# Substitutions in a minibinder against a YorD domain-containing protein

The target is the bacteriophage SP-beta YorD domain-containing protein from Schleiferilactobacillus harbinensis.

Target sequence: MADNELKKVYRTYQTIRPDGTYFALMYWPPDVEVVHPYTTDPIPDELKAKLPFYDWSQLKWIDGSADTLKLQLSQLAAGLKSTGQTAATANTTATDAKTAAEGASSQAEQLQAALLEISDLVLSSTIAKDDTNPVEGGTK

Starting binder sequence: GAIERVRAAFEGANEEESSRNTNELLNETALAFAAIKDREERRRFAEEAAAIYEYAVDELPDLIPPAELEAIRPFLRYFRRKAR

Predicted structure:
Amino acid sequence: MADNELKKVYRTYQTIRPDGTYFALMYWPPDVEVVHPYTTDPIPDELKAKLPFYDWSQLKWIDGSADTLKLQLSQLAAGLKSTGQTAATANTTATDAKTAAEGASSQAEQLQAALLEISDLVLSSTIAKDDTNPVEGGTK
Amino acid sequence: GAIERVRAAFEGANEEESSRNTNELLNETALAFAAIKDREERRRFAEEAAAIYEYAVDELPDLIPPAELEAIRPFLRYFRRKAR
């Protein structure tokens, strides 16, 4: 019942995300309007084992893994060779990636805590039908 | 409270992090709301979710990428309706 009230929505990205995909899957209420860069177009089965990329000029999912990924890796490899200070560059990159991951984890934890606070506020403020007669406790 | 935690999640976030944080909030509020069966609990959840999204639109618009901000607006309307 609850699952039937939500629709799959993909936030499409033109640049690969840190998790290695070109999209974020989410679930929206059915009567919330979906516009660019979000789509409800399902990922075709033949692309699920590949790297789905949503092409807005064709309004469809395509394989983003073939020549595009190979070209991106070639360009990254060439850039790494051209630096003269590979160890310093790699160390800076690793530090930046670690900092970004720690920030992402902290932000995710704060969002989860906010959601739990919303749930707790609803439960503690609700005039309930259960046996707990005092309803004023727990308000902060 | 919840608003302060949302603000903290967006302060200092880069564009990719802000996009991710917004989309996680949209997804998690929709999932959590769908899982609530009690009518009064649903109404109160919707009231708080609307307050969070109103805060985001009014106080954080420069910290949220435009595409995500435009997705917040119909979510705000949805939760306002459910909070009535």

Every structure and every change in binding described here is a computed prediction, not a measurement.

## Candidate 1: G1N and N23W

Together, G1N and N23W appear to impair predicted binding. In the binder's second helix, Asn23 hydrogen-bonds to target Tyr13 and Tyr38. Tryptophan keeps the Tyr13 bond and adds packing against target Arg11 and Ala24, but gives up the Tyr38 bond. The pose shifts, and binder Ala2 and Arg5 lose contacts. The bulky ring may be responsible, although G1N, which removes a faint contact at the binder's tip, could contribute. Neither substitution is kept.

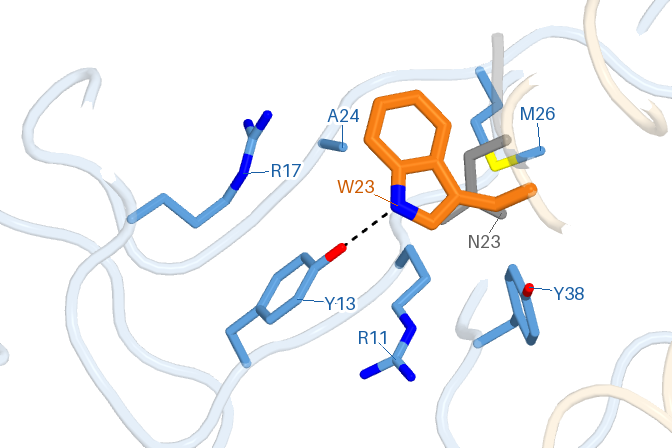
N23W near target Arg11, Tyr13, Met26 and Tyr38, with the old side chain in gray, the new one in orange and target residues in blue. These views use one predicted model apiece and draw its polar contacts as dashes; some don't hold up in repeat predictions, and the text doesn't count them.

## Candidate 2: L31Y and E68M

Carrying L31Y and E68M, the binder is predicted to bind less well than the best design so far. Tyr31, in helix 2, lies against target Leu6 and Tyr27 just as leucine does. In helix 4, Met68 trades glutamate's salt bridge with target Arg11 for packing on target Pro37 and Tyr38. The lost charge pair is a plausible cause, though it is not tested alone. Both are discarded.

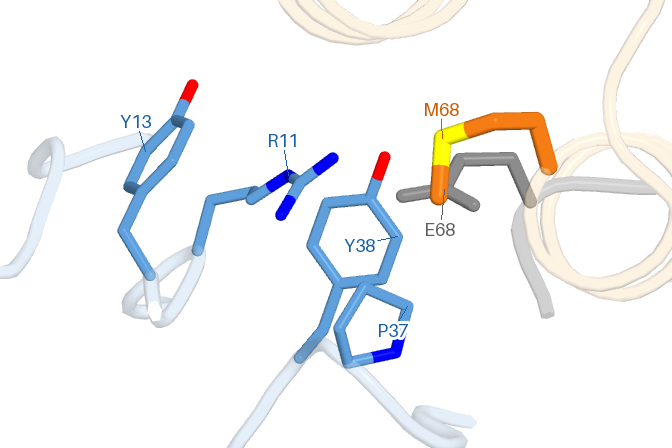
E68M with target Arg11, Tyr13, Pro37 and Tyr38.

## Candidate 3: S19E and F75W

The binder is changed by S19E and F75W, and what follows is a large predicted impairment. Ser19, in helix 2, hydrogen-bonds to target Tyr13, while Phe75, in helix 4, rests on target Trp28, Pro29 and Val32. The candidate cannot be placed reliably on the target. Either larger side chain might crowd its site, and both are dropped.

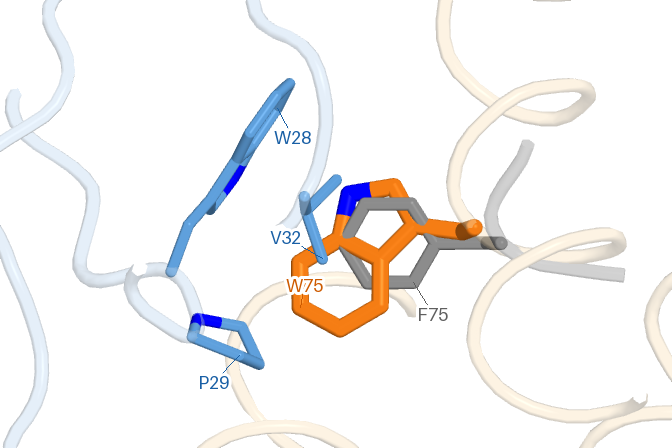
F75W with target Trp28, Pro29 and Val32.

## Candidate 4: R20M and F75M

R20M and F75M appear to have little effect on modelled binding. Methionine at binder position 20, in helix 2, loses arginine's contact with target Ala104. Met75 covers the same nonpolar patch as phenylalanine, which suggests that this position needs a hydrophobic side chain but not necessarily a ring. The starting design stays in place.

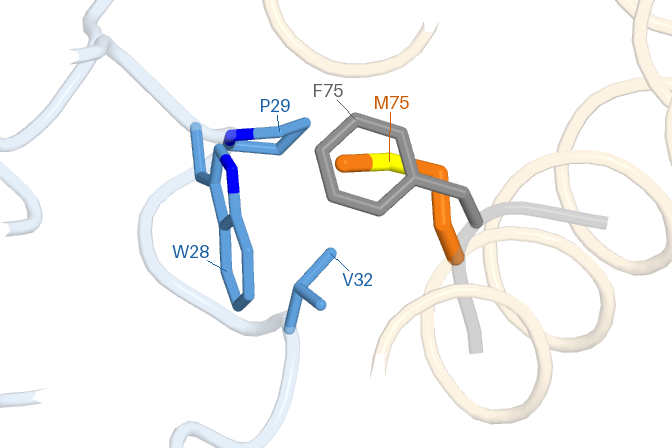
F75M with target Trp28, Pro29 and Val32.

## Candidate 5: E17R and E68I

With E17R and E68I, the binder is far weaker in predicted binding than the best design so far. Binder Glu17, in helix 2, only grazes target Ala100 and Gln107, whereas Glu68 pairs with target Arg11, which isoleucine cannot do. No dependable pose emerges. Suspicion falls on the missing salt bridge, but the charge reversal at 17 may also matter. Neither is retained.

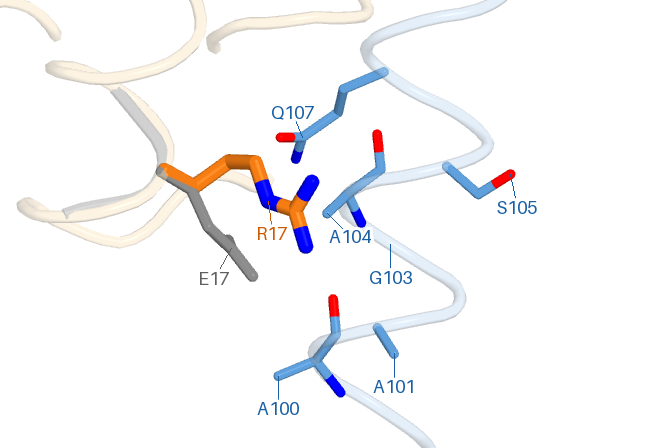
E17R, laid onto the earlier design's pose, near target Ala100, Ala104 and Gln107.

## Candidate 6: E24R and E28S

Helix 2 is changed by E24R and E28S, with essentially no net effect on predicted binding. Binder Glu24 brushes target Ala108 and Leu111, and binder Glu28 leans on target Leu115. Neither replacement holds a steady contact, so these interactions seem to contribute little. The pair is not carried forward.

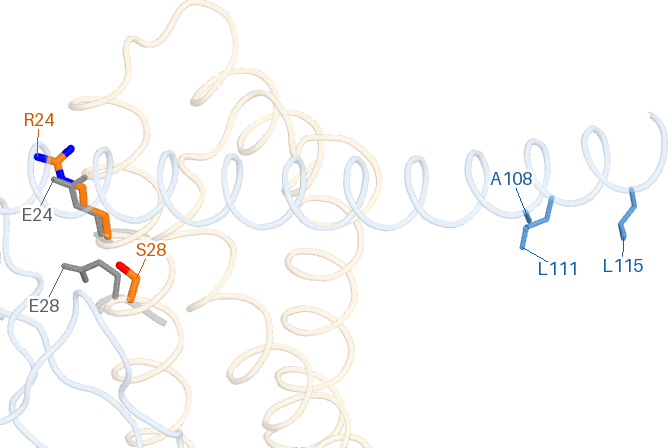
E24R and E28S with target Ala108, Leu111 and Leu115.

## Candidate 7: N23K

On its own, N23K appears to impair computed binding severely. The binder's short, neutral amide, which bonds to target Tyr13 and Tyr38 and sits against Met26, becomes a long, positively charged chain. The resulting pose is too uncertain to interpret, but with target Arg11 and Arg17 nearby, both length and charge could be unfavorable. Asn23 stays.

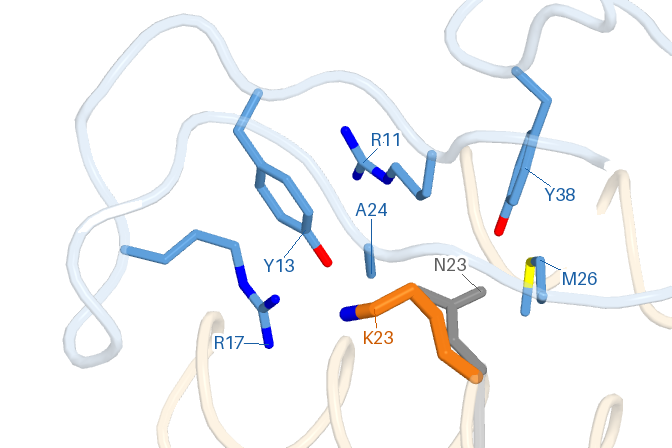
N23K, laid onto the earlier design's pose, among target Arg11, Tyr13, Arg17, Met26 and Tyr38.

## Candidate 8: N23Y and E28N

Carrying N23Y and E28N, the binder is expected to bind much less well than the best design so far. No trustworthy pose is found. Binder Glu28 gave up its contact with target Leu115 at no evident cost in candidate 6, which points toward Tyr23 without isolating it. Like tryptophan and lysine, tyrosine may be too large for asparagine's place beside target Tyr13 and Tyr38. Both are set aside.

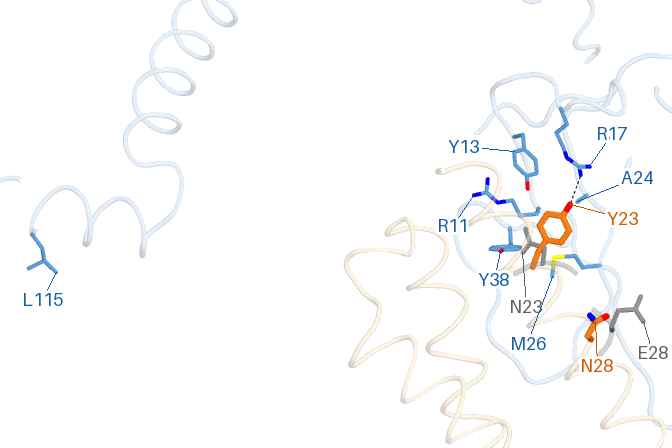
N23Y and E28N with target residues including Tyr13, Met26, Tyr38 and Leu115.

## Candidate 9: V6Q and E68Y

The substitutions are V6Q and E68Y, and the predicted result is a steep loss of binding. Binder Val6, in helix 1, has only marginal contact with target Ala114. Tyrosine at 68 removes the negative charge facing target Arg11. The candidate has no reliable placement, so the cause is uncertain, but the result matches the other uncharged replacements of Glu68. Neither is adopted.

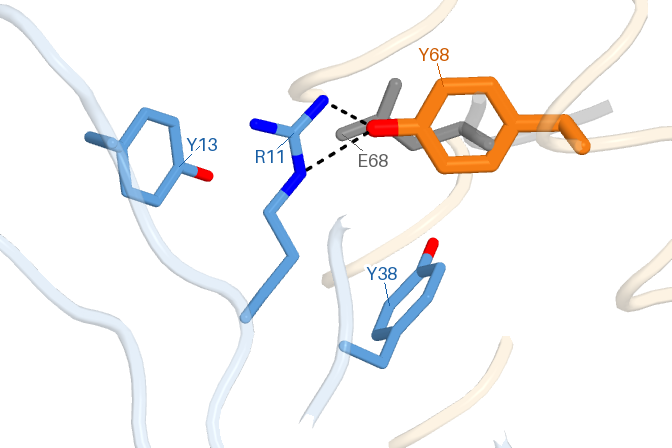
E68Y with target Arg11, Tyr13 and Tyr38.

## Candidate 10: E41Q

E41Q appears to leave predicted binding about the same. In the binder's third helix, Glu41 lies against target Val122 and Thr126, and glutamine keeps only the Val122 contact. This glutamate has no salt bridge to lose, which may be why its charge is dispensable. The substitution is not kept.

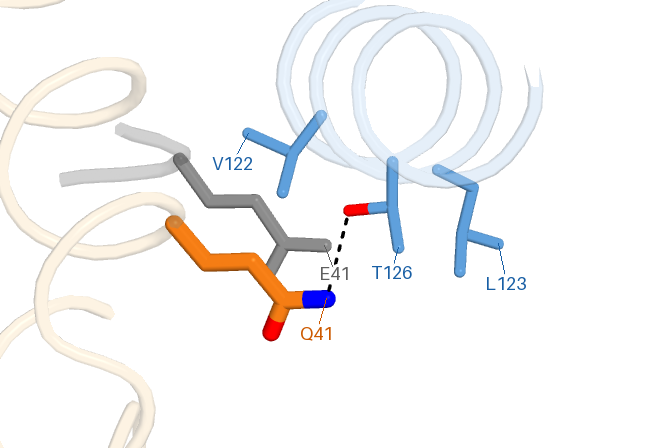
E41Q with target Val122, Leu123 and Thr126.

## Candidate 11: N23K and F75M

Bearing N23K and F75M, the binder falls far below the best design so far in predicted binding. Met75 preserves phenylalanine's contacts. Lys23 packs against target Arg11, Ala24 and Met26, but loses asparagine's hydrogen bonds and brings its positive charge close to target Arg17. Binder Ser19 also loses its bond to target Tyr13. Since N23K is similarly damaging alone, lysine is the likely cause, perhaps partly through repulsion. Both are discarded.

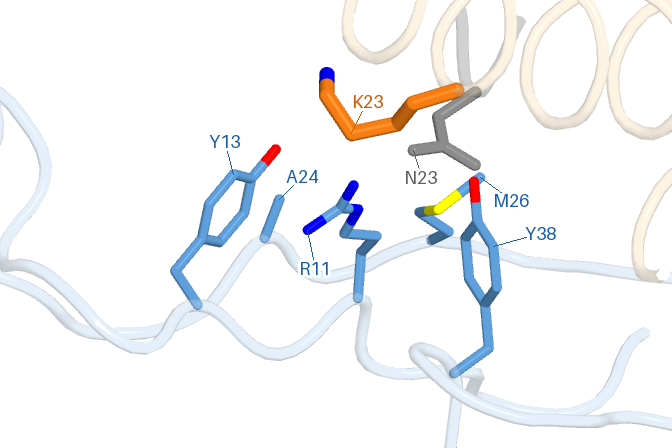
N23K with target Arg11, Tyr13, Ala24, Met26 and Tyr38.

## Candidate 12: A8R

Helix 1 is changed by A8R, and what follows is an enhancement of predicted binding. Binder Ala8 is only just in contact with target Gln110, and arginine finds no steady partner. The pose shifts, with binder Ala2 losing its hydrogen bond to target Glu117 and binder Arg5 leaving target Ala113 and Ala114. These contacts do not explain the gain. A8R is carried forward, and this candidate becomes the best design so far.

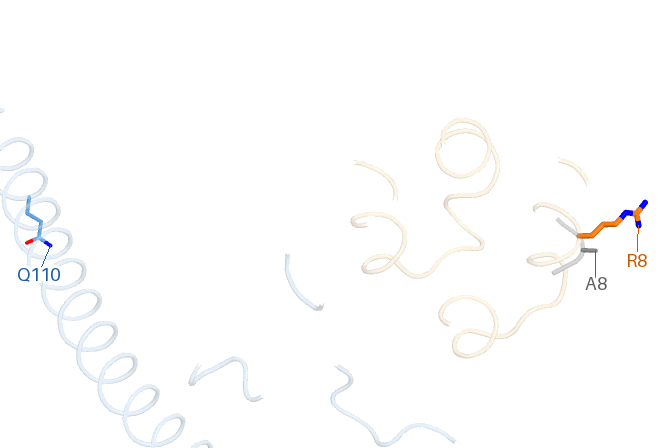
A8R with target Gln110.

## Candidate 13: A30K and E68W

Added to the A8R design, A30K and E68W appear to impair modelled binding greatly. Binder Ala30, in helix 2, sits against target Pro29, where a long, charged lysine may not fit. Trp68 cannot replace the salt bridge to target Arg11. With no credible pose, the two effects cannot be separated, and both substitutions are dropped.

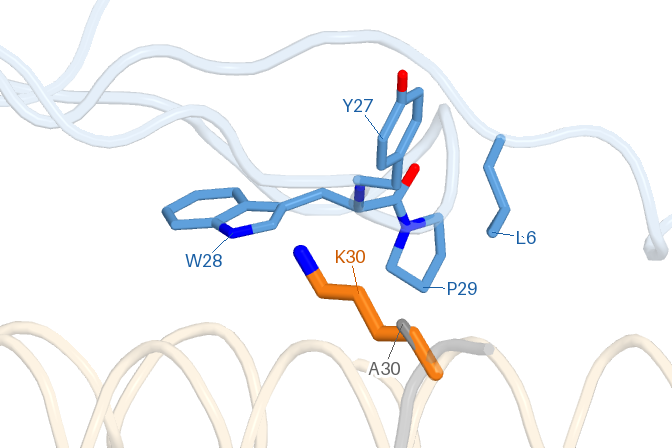
A30K, laid onto the earlier design's pose, with target Leu6, Tyr27, Trp28 and Pro29.

## Candidate 14: L31W and P74N

Carrying L31W and P74N, the binder is predicted to bind better than the best design so far. In the A8R design, binder Leu31 reaches only target Leu6, whereas the broader tryptophan also meets target Tyr27. In helix 4, Asn74 exchanges proline's packing on target Val32 for a hydrogen bond to the backbone of target Glu33. Binder Ala30 gains contact with target Leu6 too. Wider hydrophobic coverage, the new bond, or both could account for the gain. The pair joins A8R.

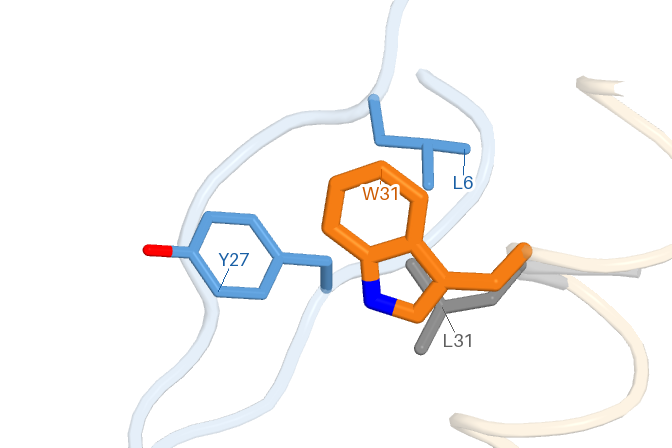
L31W with target Leu6 and Tyr27.

## Candidate 15: K82E

The binder is changed by K82E, with no clear net effect on computed binding. Lys82, near the end of helix 4, forms a salt bridge with target Asp3, and glutamate has no lasting contact. The pose shifts, and binder Asn23 loses its bond to target Tyr38. The bridge may be worth little because it lies at the edge of the interface. Lys82 is retained.

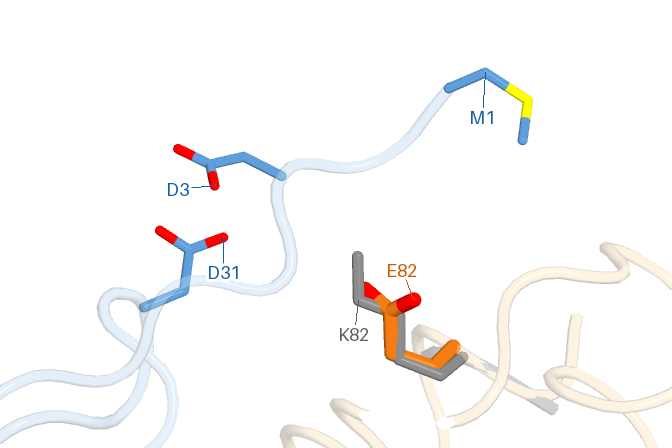
K82E with target Met1, Asp3 and Asp31.

## Candidate 16: L26F and E68D

L26F and E68D appear to improve predicted binding. In helix 2 of the best design so far, Leu26 touches target Trp28, while phenylalanine spans target Met26, Trp28 and Tyr38. Asp68 keeps the salt bridge with target Arg11 and adds a hydrogen bond to target Tyr38, as binder Asn23 loses its own. Binder Ser19 and Glu70 gain packing on target Tyr13 and Val35, respectively, and binder Ala71 leaves target Trp28. The ring plausibly fills an aromatic site while the shorter acid preserves the charge pair, but neither can be credited alone. Both are kept.

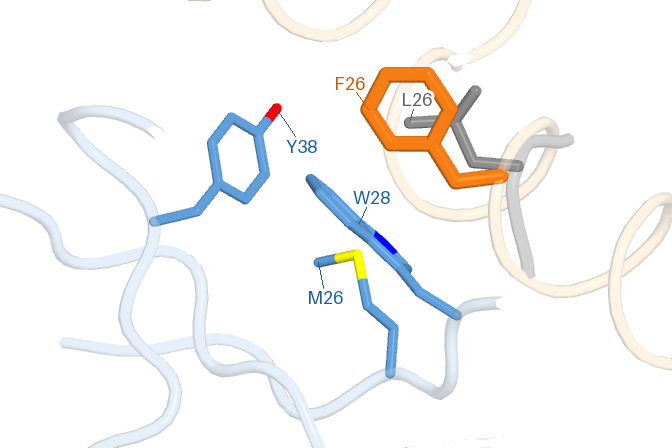
L26F with target Met26, Trp28 and Tyr38.

## The final design

The best design overall carries A8R, L26F, L31W, E68D and P74N. Its predicted binding is far better than that of the starting design, and its interface is modelled with confidence.

Final binder sequence: GAIERVRRAFEGANEEESSRNTNELFNETAWAFAAIKDREERRRFAEEAAAIYEYAVDELPDLIPPADLEAIRNFLRYFRRKAR

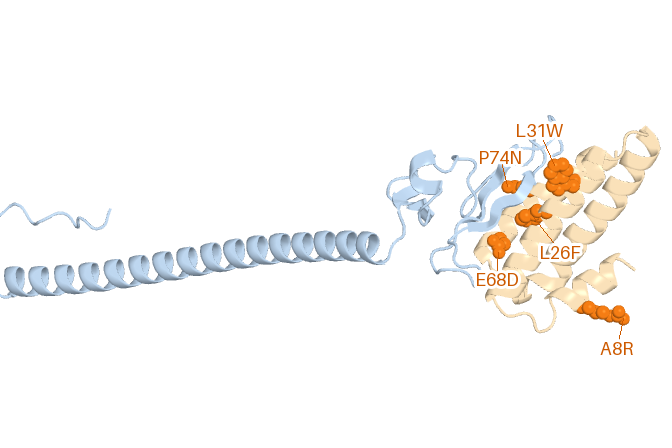
The whole final complex, with the target in pale blue, the binder in pale orange and the side chains that differ from the start as orange spheres.

## What this target wants from a binder

The predictions favor an interface built on binder helices 2 and 4, facing the target's strands and loops between Leu6 and Tyr38. Contacts with the target's stretch from Ala100 onward seem largely dispensable, and the benefit of binder Arg8 remains unexplained.

The favored nonpolar core has binder Phe26 against target Met26, Trp28 and Tyr38, and binder Trp31 against target Leu6 and Tyr27. Binder Phe75 and Tyr78 cover target Pro29 and Val32, with methionine apparently tolerated at 75 and a small alanine retained at 30.

Around this core, the predictions favor acids at binder positions 68 and 16, facing target Arg11 and Arg17. Small polar side chains supply hydrogen bonds: binder Ser19 and Asn23 to target Tyr13, and binder Asn27 and Asn74 to the target's backbone.

The clearest things to avoid are lysine or a large ring at binder position 23 and an uncharged residue at 68. Enlarging positions 19, 30 or 75 also accompanies predicted losses. Of these warnings, only the one against Lys23 rests on a substitution tested alone.